# Side-chain replacements in a minibinder against a Suppressor of fused-like protein

The target is a Suppressor of fused-like domain-containing protein from Sphingomonadaceae.

Target sequence: MSELPTDFDVVVFPHHGERDIWTYATVGMAQPGDDAPIELHLFSPDRSDAIVEILYAVVHYHRTGTRLGLGDSVNFGRPWLSGATCDHGLISLPYLDGPELEIGTIGINTVHFYWLVPITAAEKAYKARHGLEALETRFEEGGLDYCNPARPSMV

Starting binder sequence: MSDDDEDGWRKRLRKKYKDDEIPSAIRKAYLLRVASRILGGNYGEIDPEKLSDEEYEAIVEEVERALQ

Every structure and binding effect described here is predicted by computation rather than measured in a laboratory.

1. The first trial changes binder Ala25 to Leu, and the variant is predicted to far outperform the starting design. In the binder's second helix, alanine offers only a methyl group to target Phe13. Leucine keeps that contact and also reaches target His16, so the gain plausibly comes from covering more of these rings with nonpolar surface. The binder also repositions, with its Lys16 gaining a hydrogen bond to target Tyr146, so the benefit may not be purely local. Leu25 is carried forward.

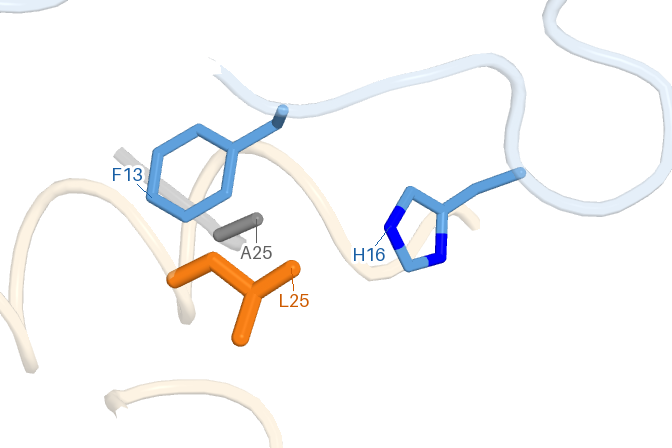
Binder Ala25 to Leu beside target Phe13 and His16, with the old side chain gray, the new one orange and the target's residues blue. Here and below, any dashes link polar atoms that lie close in one sampled model; some don't hold up in repeat predictions, and the text doesn't count them.

2. With Arg14 to Gln in the binder's first helix, the modelled complex seems about as strong as that of the best design so far. Arginine lies against target Gly98 and Pro99, and its backbone hydrogen-bonds to that of target Tyr95. Glutamine retains only the Gly98 contact, which suggests that the others add little here. Arg14 stays.

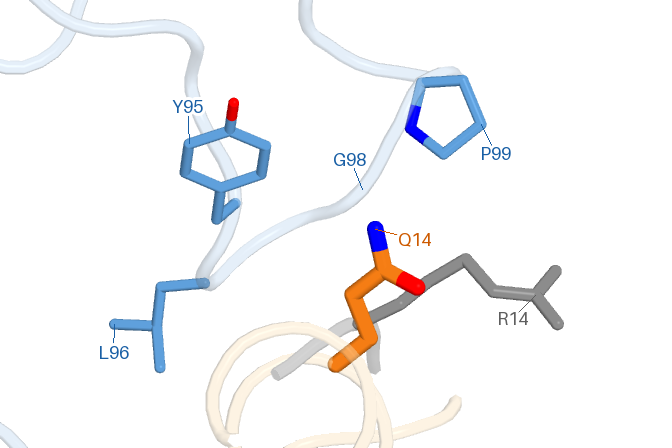
Binder Arg14 to Gln, with target Tyr95, Leu96, Gly98 and Pro99.

3. Predicted affinity falls sharply when binder Ile26 to Val is combined with Val63 to Ile. Ile26, in the second helix, nestles among target Ala25, His41, Leu101 and Phe113, and valine, one carbon smaller, no longer reaches Leu101. In the third helix, either residue at position 63 touches target Ile106. An underfilled pocket is a reasonable explanation, although the trial cannot separate the replacements. Neither is kept.

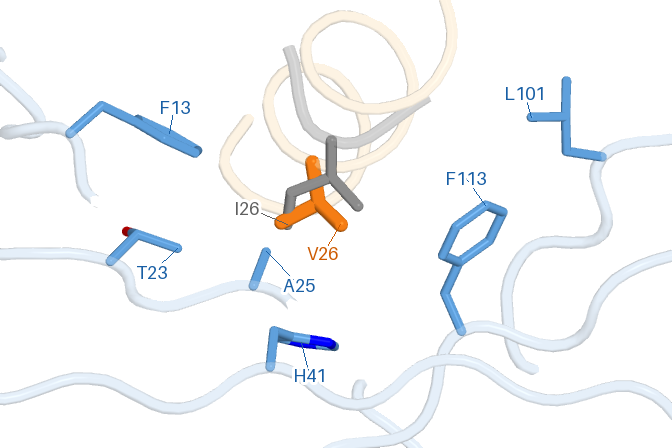
Binder Ile26 to Val, with target Phe13, Thr23, Ala25, His41, Leu101 and Phe113.

4. Binder Ile22 to Gln together with Pro23 to Lys has a strongly unfavorable predicted effect. Near the start of the second helix, Ile22 fits against target Phe13, His16, Arg19 and Thr23, while Pro23 meets target Asp97 and Leu101. Neither new residue holds a lasting contact, and the binder sits differently. Flexible polar side chains probably substitute poorly for these compact nonpolar ones, so the originals remain.

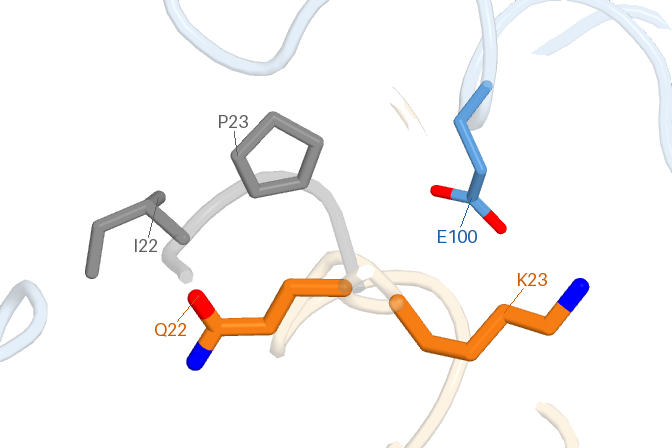
Binder Ile22 to Gln and Pro23 to Lys near target Glu100, with the old binder superimposed on the new pose.

5. Binder Glu21 to Arg and Tyr30 to Gln, both in the second helix, are predicted to leave the variant well behind the best design so far. Glu21 only grazes target His16, whereas arginine hydrogen-bonds to it. Tyr30 rests against target Glu39, Ile106, Val111 and Phe113; glutamine loses Val111 but adds Val27 and a hydrogen bond to the backbone of target Thr26. The binder also moves. New hydrogen bonds may fail to repay the loss of an aromatic ring in largely nonpolar surroundings, though either replacement could be responsible. Both are dropped.

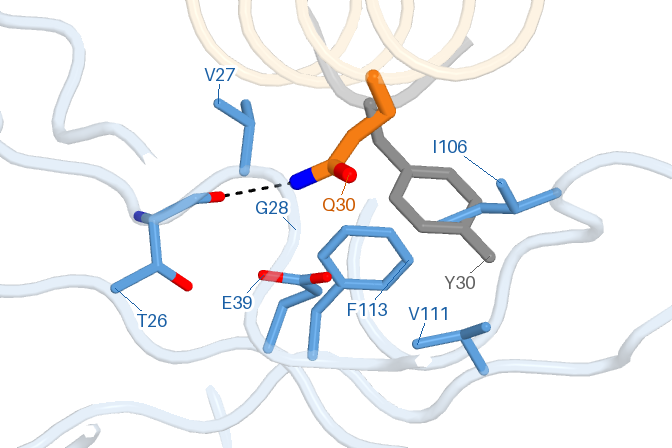
Binder Tyr30 to Gln, with target Thr26, Val27, Gly28, Glu39, Ile106, Val111 and Phe113.

6. The binder carrying Asp20 to Leu appears much weaker in the model. Asp20, in the loop between the first two helices, forms a salt bridge with target Arg19, despite lying near the like charge of target Asp97. Leucine finds no stable partner, and binder Ile22 also loses target Phe13. The salt bridge seems to be worth more than any relief from repulsion, and Asp20 is retained.

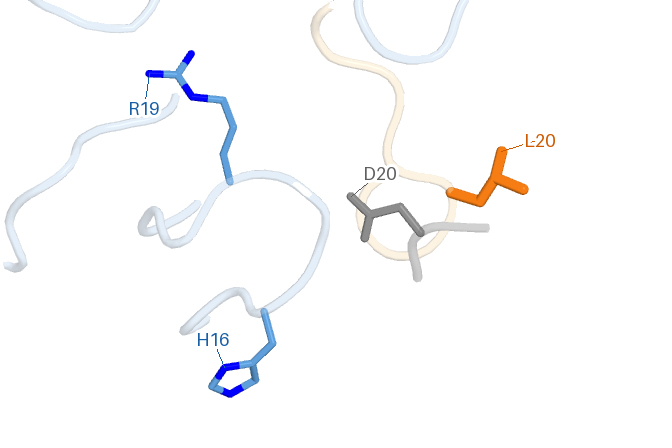
Binder Asp20 to Leu, with target His16 and Arg19.

7. Following binder Asp3 to Tyr and Arg10 to Lys, predicted affinity increases. Asp3, in the N-terminal tail, has no settled contact, but tyrosine lies against target Leu93, Pro94, Tyr95, Gly98 and Pro99 and hydrogen-bonds to Glu102. In the first helix, Lys10 keeps arginine's contact with target Tyr95, adding a hydrogen bond to it and a salt bridge with target Glu136. Binder Met1 also settles onto target Leu70, Ser92 and Leu93. Anchoring the tail and pairing the lysine could both help, and their shares are unknown. Both replacements enter the best design so far.

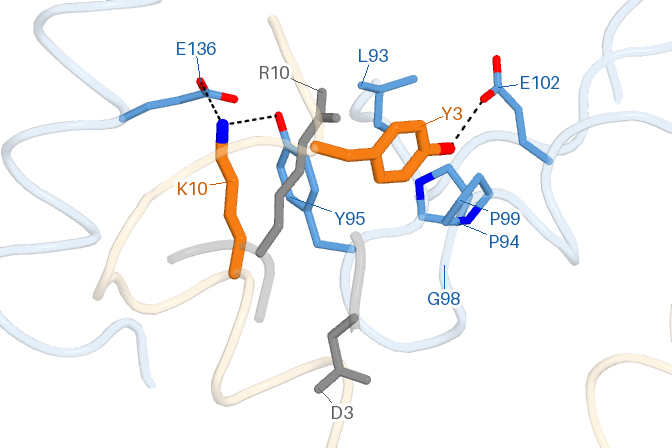
Binder Asp3 to Tyr and Arg10 to Lys, with target Leu93, Pro94, Tyr95, Gly98, Pro99, Glu102 and Glu136, the old binder superimposed on the new pose.

8. For binder Tyr3 to Phe with Pro48 to Glu, the computed effect on binding is very unfavorable. The variant cannot be placed reliably on the target, so its contacts are unknown. Phenylalanine lacks the hydroxyl that can hydrogen-bond to target Glu102, and glutamate puts a charge where the loop residue Pro48 touched target Phe13. Either change might matter, and neither is adopted.

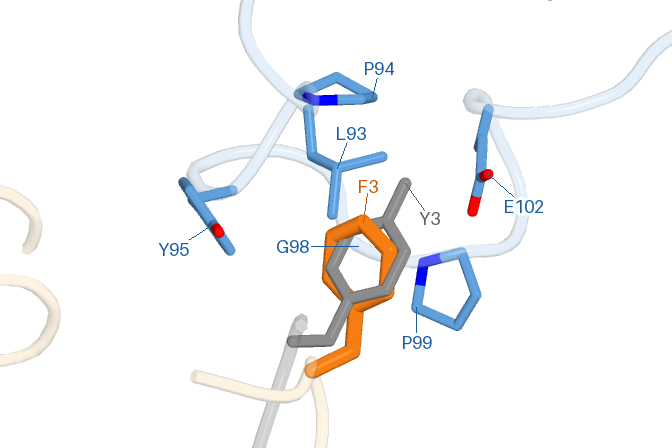
Binder Tyr3 to Phe, with target Leu93, Pro94, Tyr95, Gly98, Pro99 and Glu102.

9. Binder Arg33 to Glu, in the second helix, is predicted to perform like the best design so far. Arginine touches target Asp7 and Val27 and hydrogen-bonds to the Asp7 backbone. Glutamate loses that bond and brings a like charge near Asp7, yet still touches both residues and adds target Gly28. Tolerance of a charge reversal suggests that the charge here matters little. Arg33 stays.

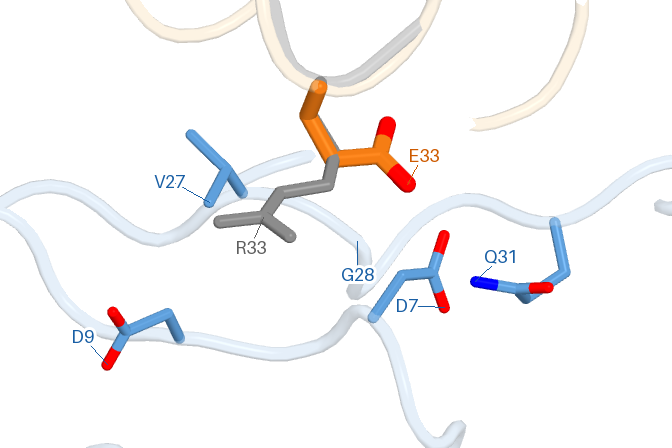
Binder Arg33 to Glu, with target Asp7, Asp9, Val27, Gly28 and Gln31.

10. With Ile22 to Phe and Arg27 to Lys in its second helix, the binder is modelled as weaker. Phenylalanine keeps target Phe13, Arg19 and Thr23 but loses His16. Arg27 hydrogen-bonds to the backbone of target Glu100, Leu101 and Ile103; lysine loses the Leu101 bond, though it gains contact with target Phe113. A flat ring may fit less well than branched isoleucine, and an amine may span the backbone oxygens less well than arginine's broad guanidinium group. The pair is set aside.

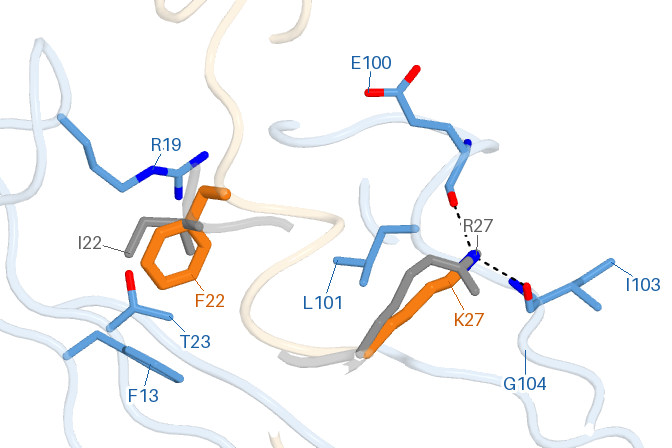
Binder Ile22 to Phe and Arg27 to Lys, with target Phe13, Arg19, Thr23, Glu100, Leu101, Ile103 and Gly104.

11. Predicted affinity decreases with binder Arg12 to Lys and Asp20 to Leu. Neither residue at position 12, in the first helix, holds on to the target, while Leu20 again gives up the salt bridge with target Arg19. Since Asp20 to Leu was unfavorable alone in trial 6, it is the likelier cause. The best design so far is unchanged.

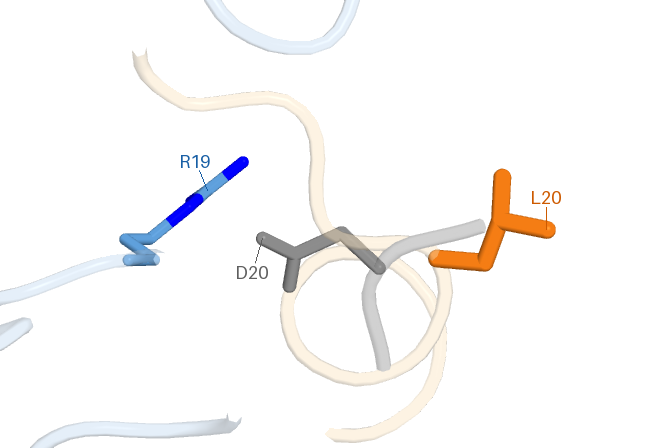
Binder Asp20 to Leu, with target Arg19.

12. Binder Lys16 to Ala plus Arg27 to Leu is computed to be highly unfavorable. No dependable arrangement of the complex emerges. Beforehand, Lys16 in the first helix only brushes target Tyr146, whereas Arg27 bonds to the backbone of target Glu100, Leu101 and Ile103. A leucine side chain cannot donate hydrogen bonds, which makes position 27 the stronger suspect without isolating it. Both replacements are discarded.

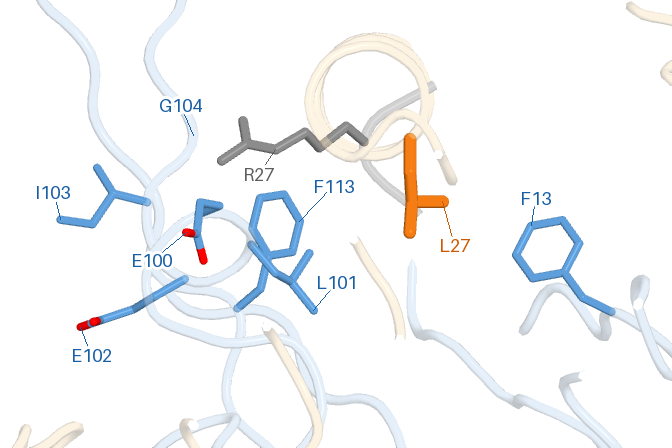
Binder Arg27 to Leu, superimposed on the earlier design's pose, with target Phe13, Glu100, Leu101, Glu102, Ile103, Gly104 and Phe113.

13. Binder Val63 to Leu is expected to match the best design so far. Both side chains touch target Ile106 from the third helix, although with leucine, binder Tyr30 and Glu64 lose their own contacts with it. The larger residue may simply take over surface that was already covered. Val63 remains.

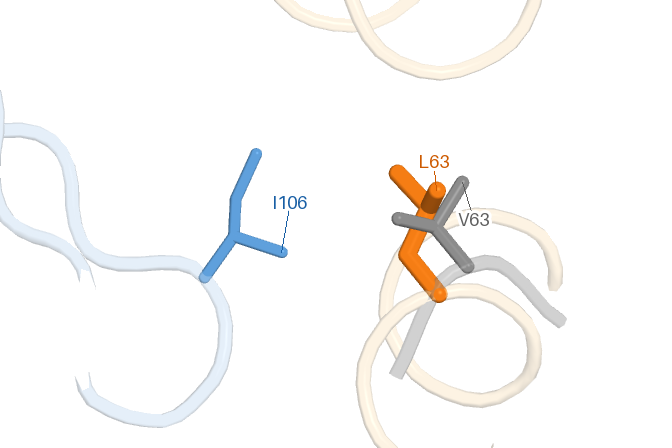
Binder Val63 to Leu, with target Ile106.

14. The variant with Lys10 to Asp and Lys16 to Asp in the binder's first helix is seemingly weaker in the modelled complex. Lys10's hydrogen bond to target Tyr95 and salt bridge with Glu136 disappear, as does Lys16's faint contact with target Tyr146. Neither aspartate engages the target. Short, negative side chains probably suit this acidic region poorly, and both lysines stay.

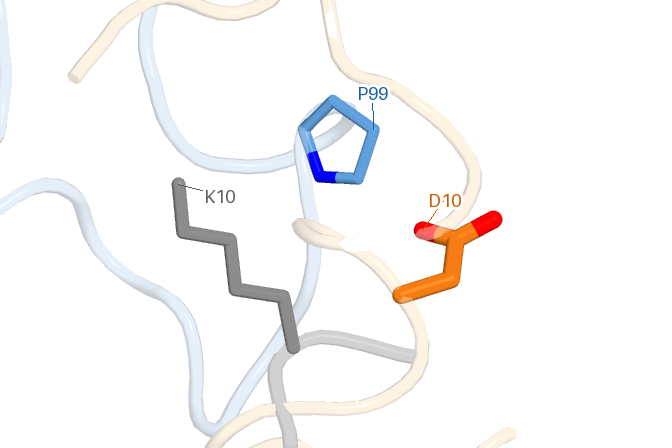
Binder Lys10 to Asp near target Pro99, with the old binder superimposed on the new pose.

15. Predicted affinity drops steeply after binder Met1 to Gln and Pro48 to Gly. At the tip of the tail, methionine contacts target Leu70, Ser92, Leu93, Tyr95, Leu132 and Glu136. Glutamine still touches the leucines and hydrogen-bonds to the others, so missing contacts there do not explain the drop, though burying an amide may be costly. Glycine loses Pro48's contact with target Phe13 and may loosen its loop. As in trial 8, proline's role is suggested but not isolated. Neither replacement is kept.

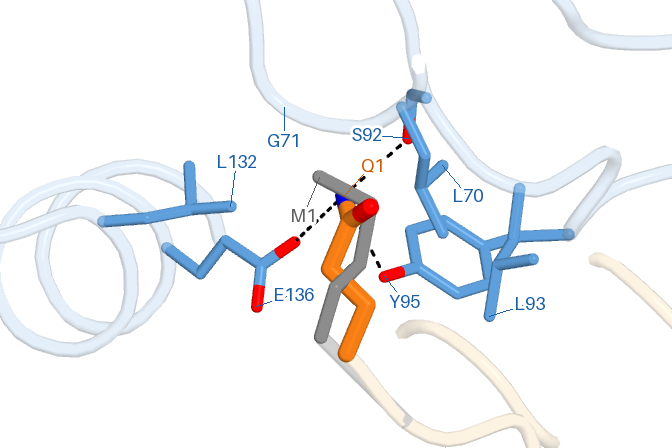
Binder Met1 to Gln, with target Leu70, Gly71, Ser92, Leu93, Tyr95, Leu132 and Glu136.

16. Binder Tyr17 to Arg with Ile22 to Glu is strongly unfavorable for predicted binding. From the loop after the first helix, Tyr17 touches target Glu18, Arg19, Ile21 and Leu96 and hydrogen-bonds to target Asp20. Arginine keeps only Leu96 and adds target Asp97. Glu22, like Gln22 earlier, gives up isoleucine's contacts with target Phe13, His16, Arg19 and Thr23. Both sites plausibly prefer a well-fitted, uncharged side chain, and both replacements are rejected.

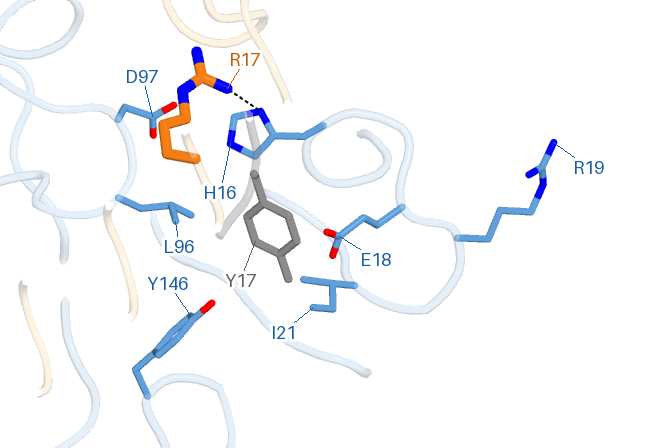
Binder Tyr17 to Arg, with target His16, Glu18, Arg19, Ile21, Leu96, Asp97 and Tyr146.

The best design overall comes from trial 7 and carries Asp3 to Tyr, Arg10 to Lys and Ala25 to Leu. It is predicted to bind far better than the starting design, with a confidently modelled interface.

Final binder sequence: MSYDDEDGWKKRLRKKYKDDEIPSLIRKAYLLRVASRILGGNYGEIDPEKLSDEEYEAIVEEVERALQ

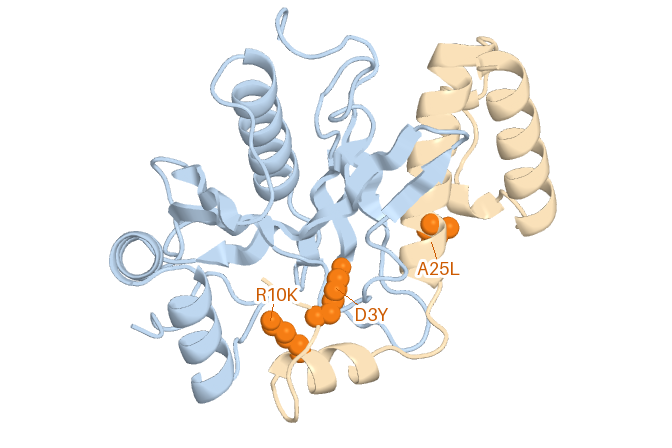
The whole final complex, with the target pale blue, the binder pale orange and the side chains that differ from the start as orange spheres.

The predictions favor a binder whose second helix presents closely fitting hydrophobic side chains: Ile22 and Leu25 against target Phe13 and His16, Ile26 reaching target Leu101 and Phe113, and Tyr30 beside target Ile106 and Val111. Around these, they favor an acidic residue at binder position 20 for target Arg19, and arginine at 27 for the target backbone from Glu100 to Ile103. The evidence is most direct for Leu25 and Asp20, which were tested singly.

Elsewhere, the favored design uses Met1, Tyr3 and a positive Lys10 around target Tyr95, Tyr17 beside target Leu96, and Pro48 on target Phe13. Binder Trp9 and Leu13 also sit in the interface but are untested, while positions 14, 33 and 63 each tolerate a replacement without predicted gain. The predictions argue against shrinking the fitted nonpolar residues or making them polar, removing the partner of target Arg19, and placing acidic side chains at binder positions 10 and 16 together.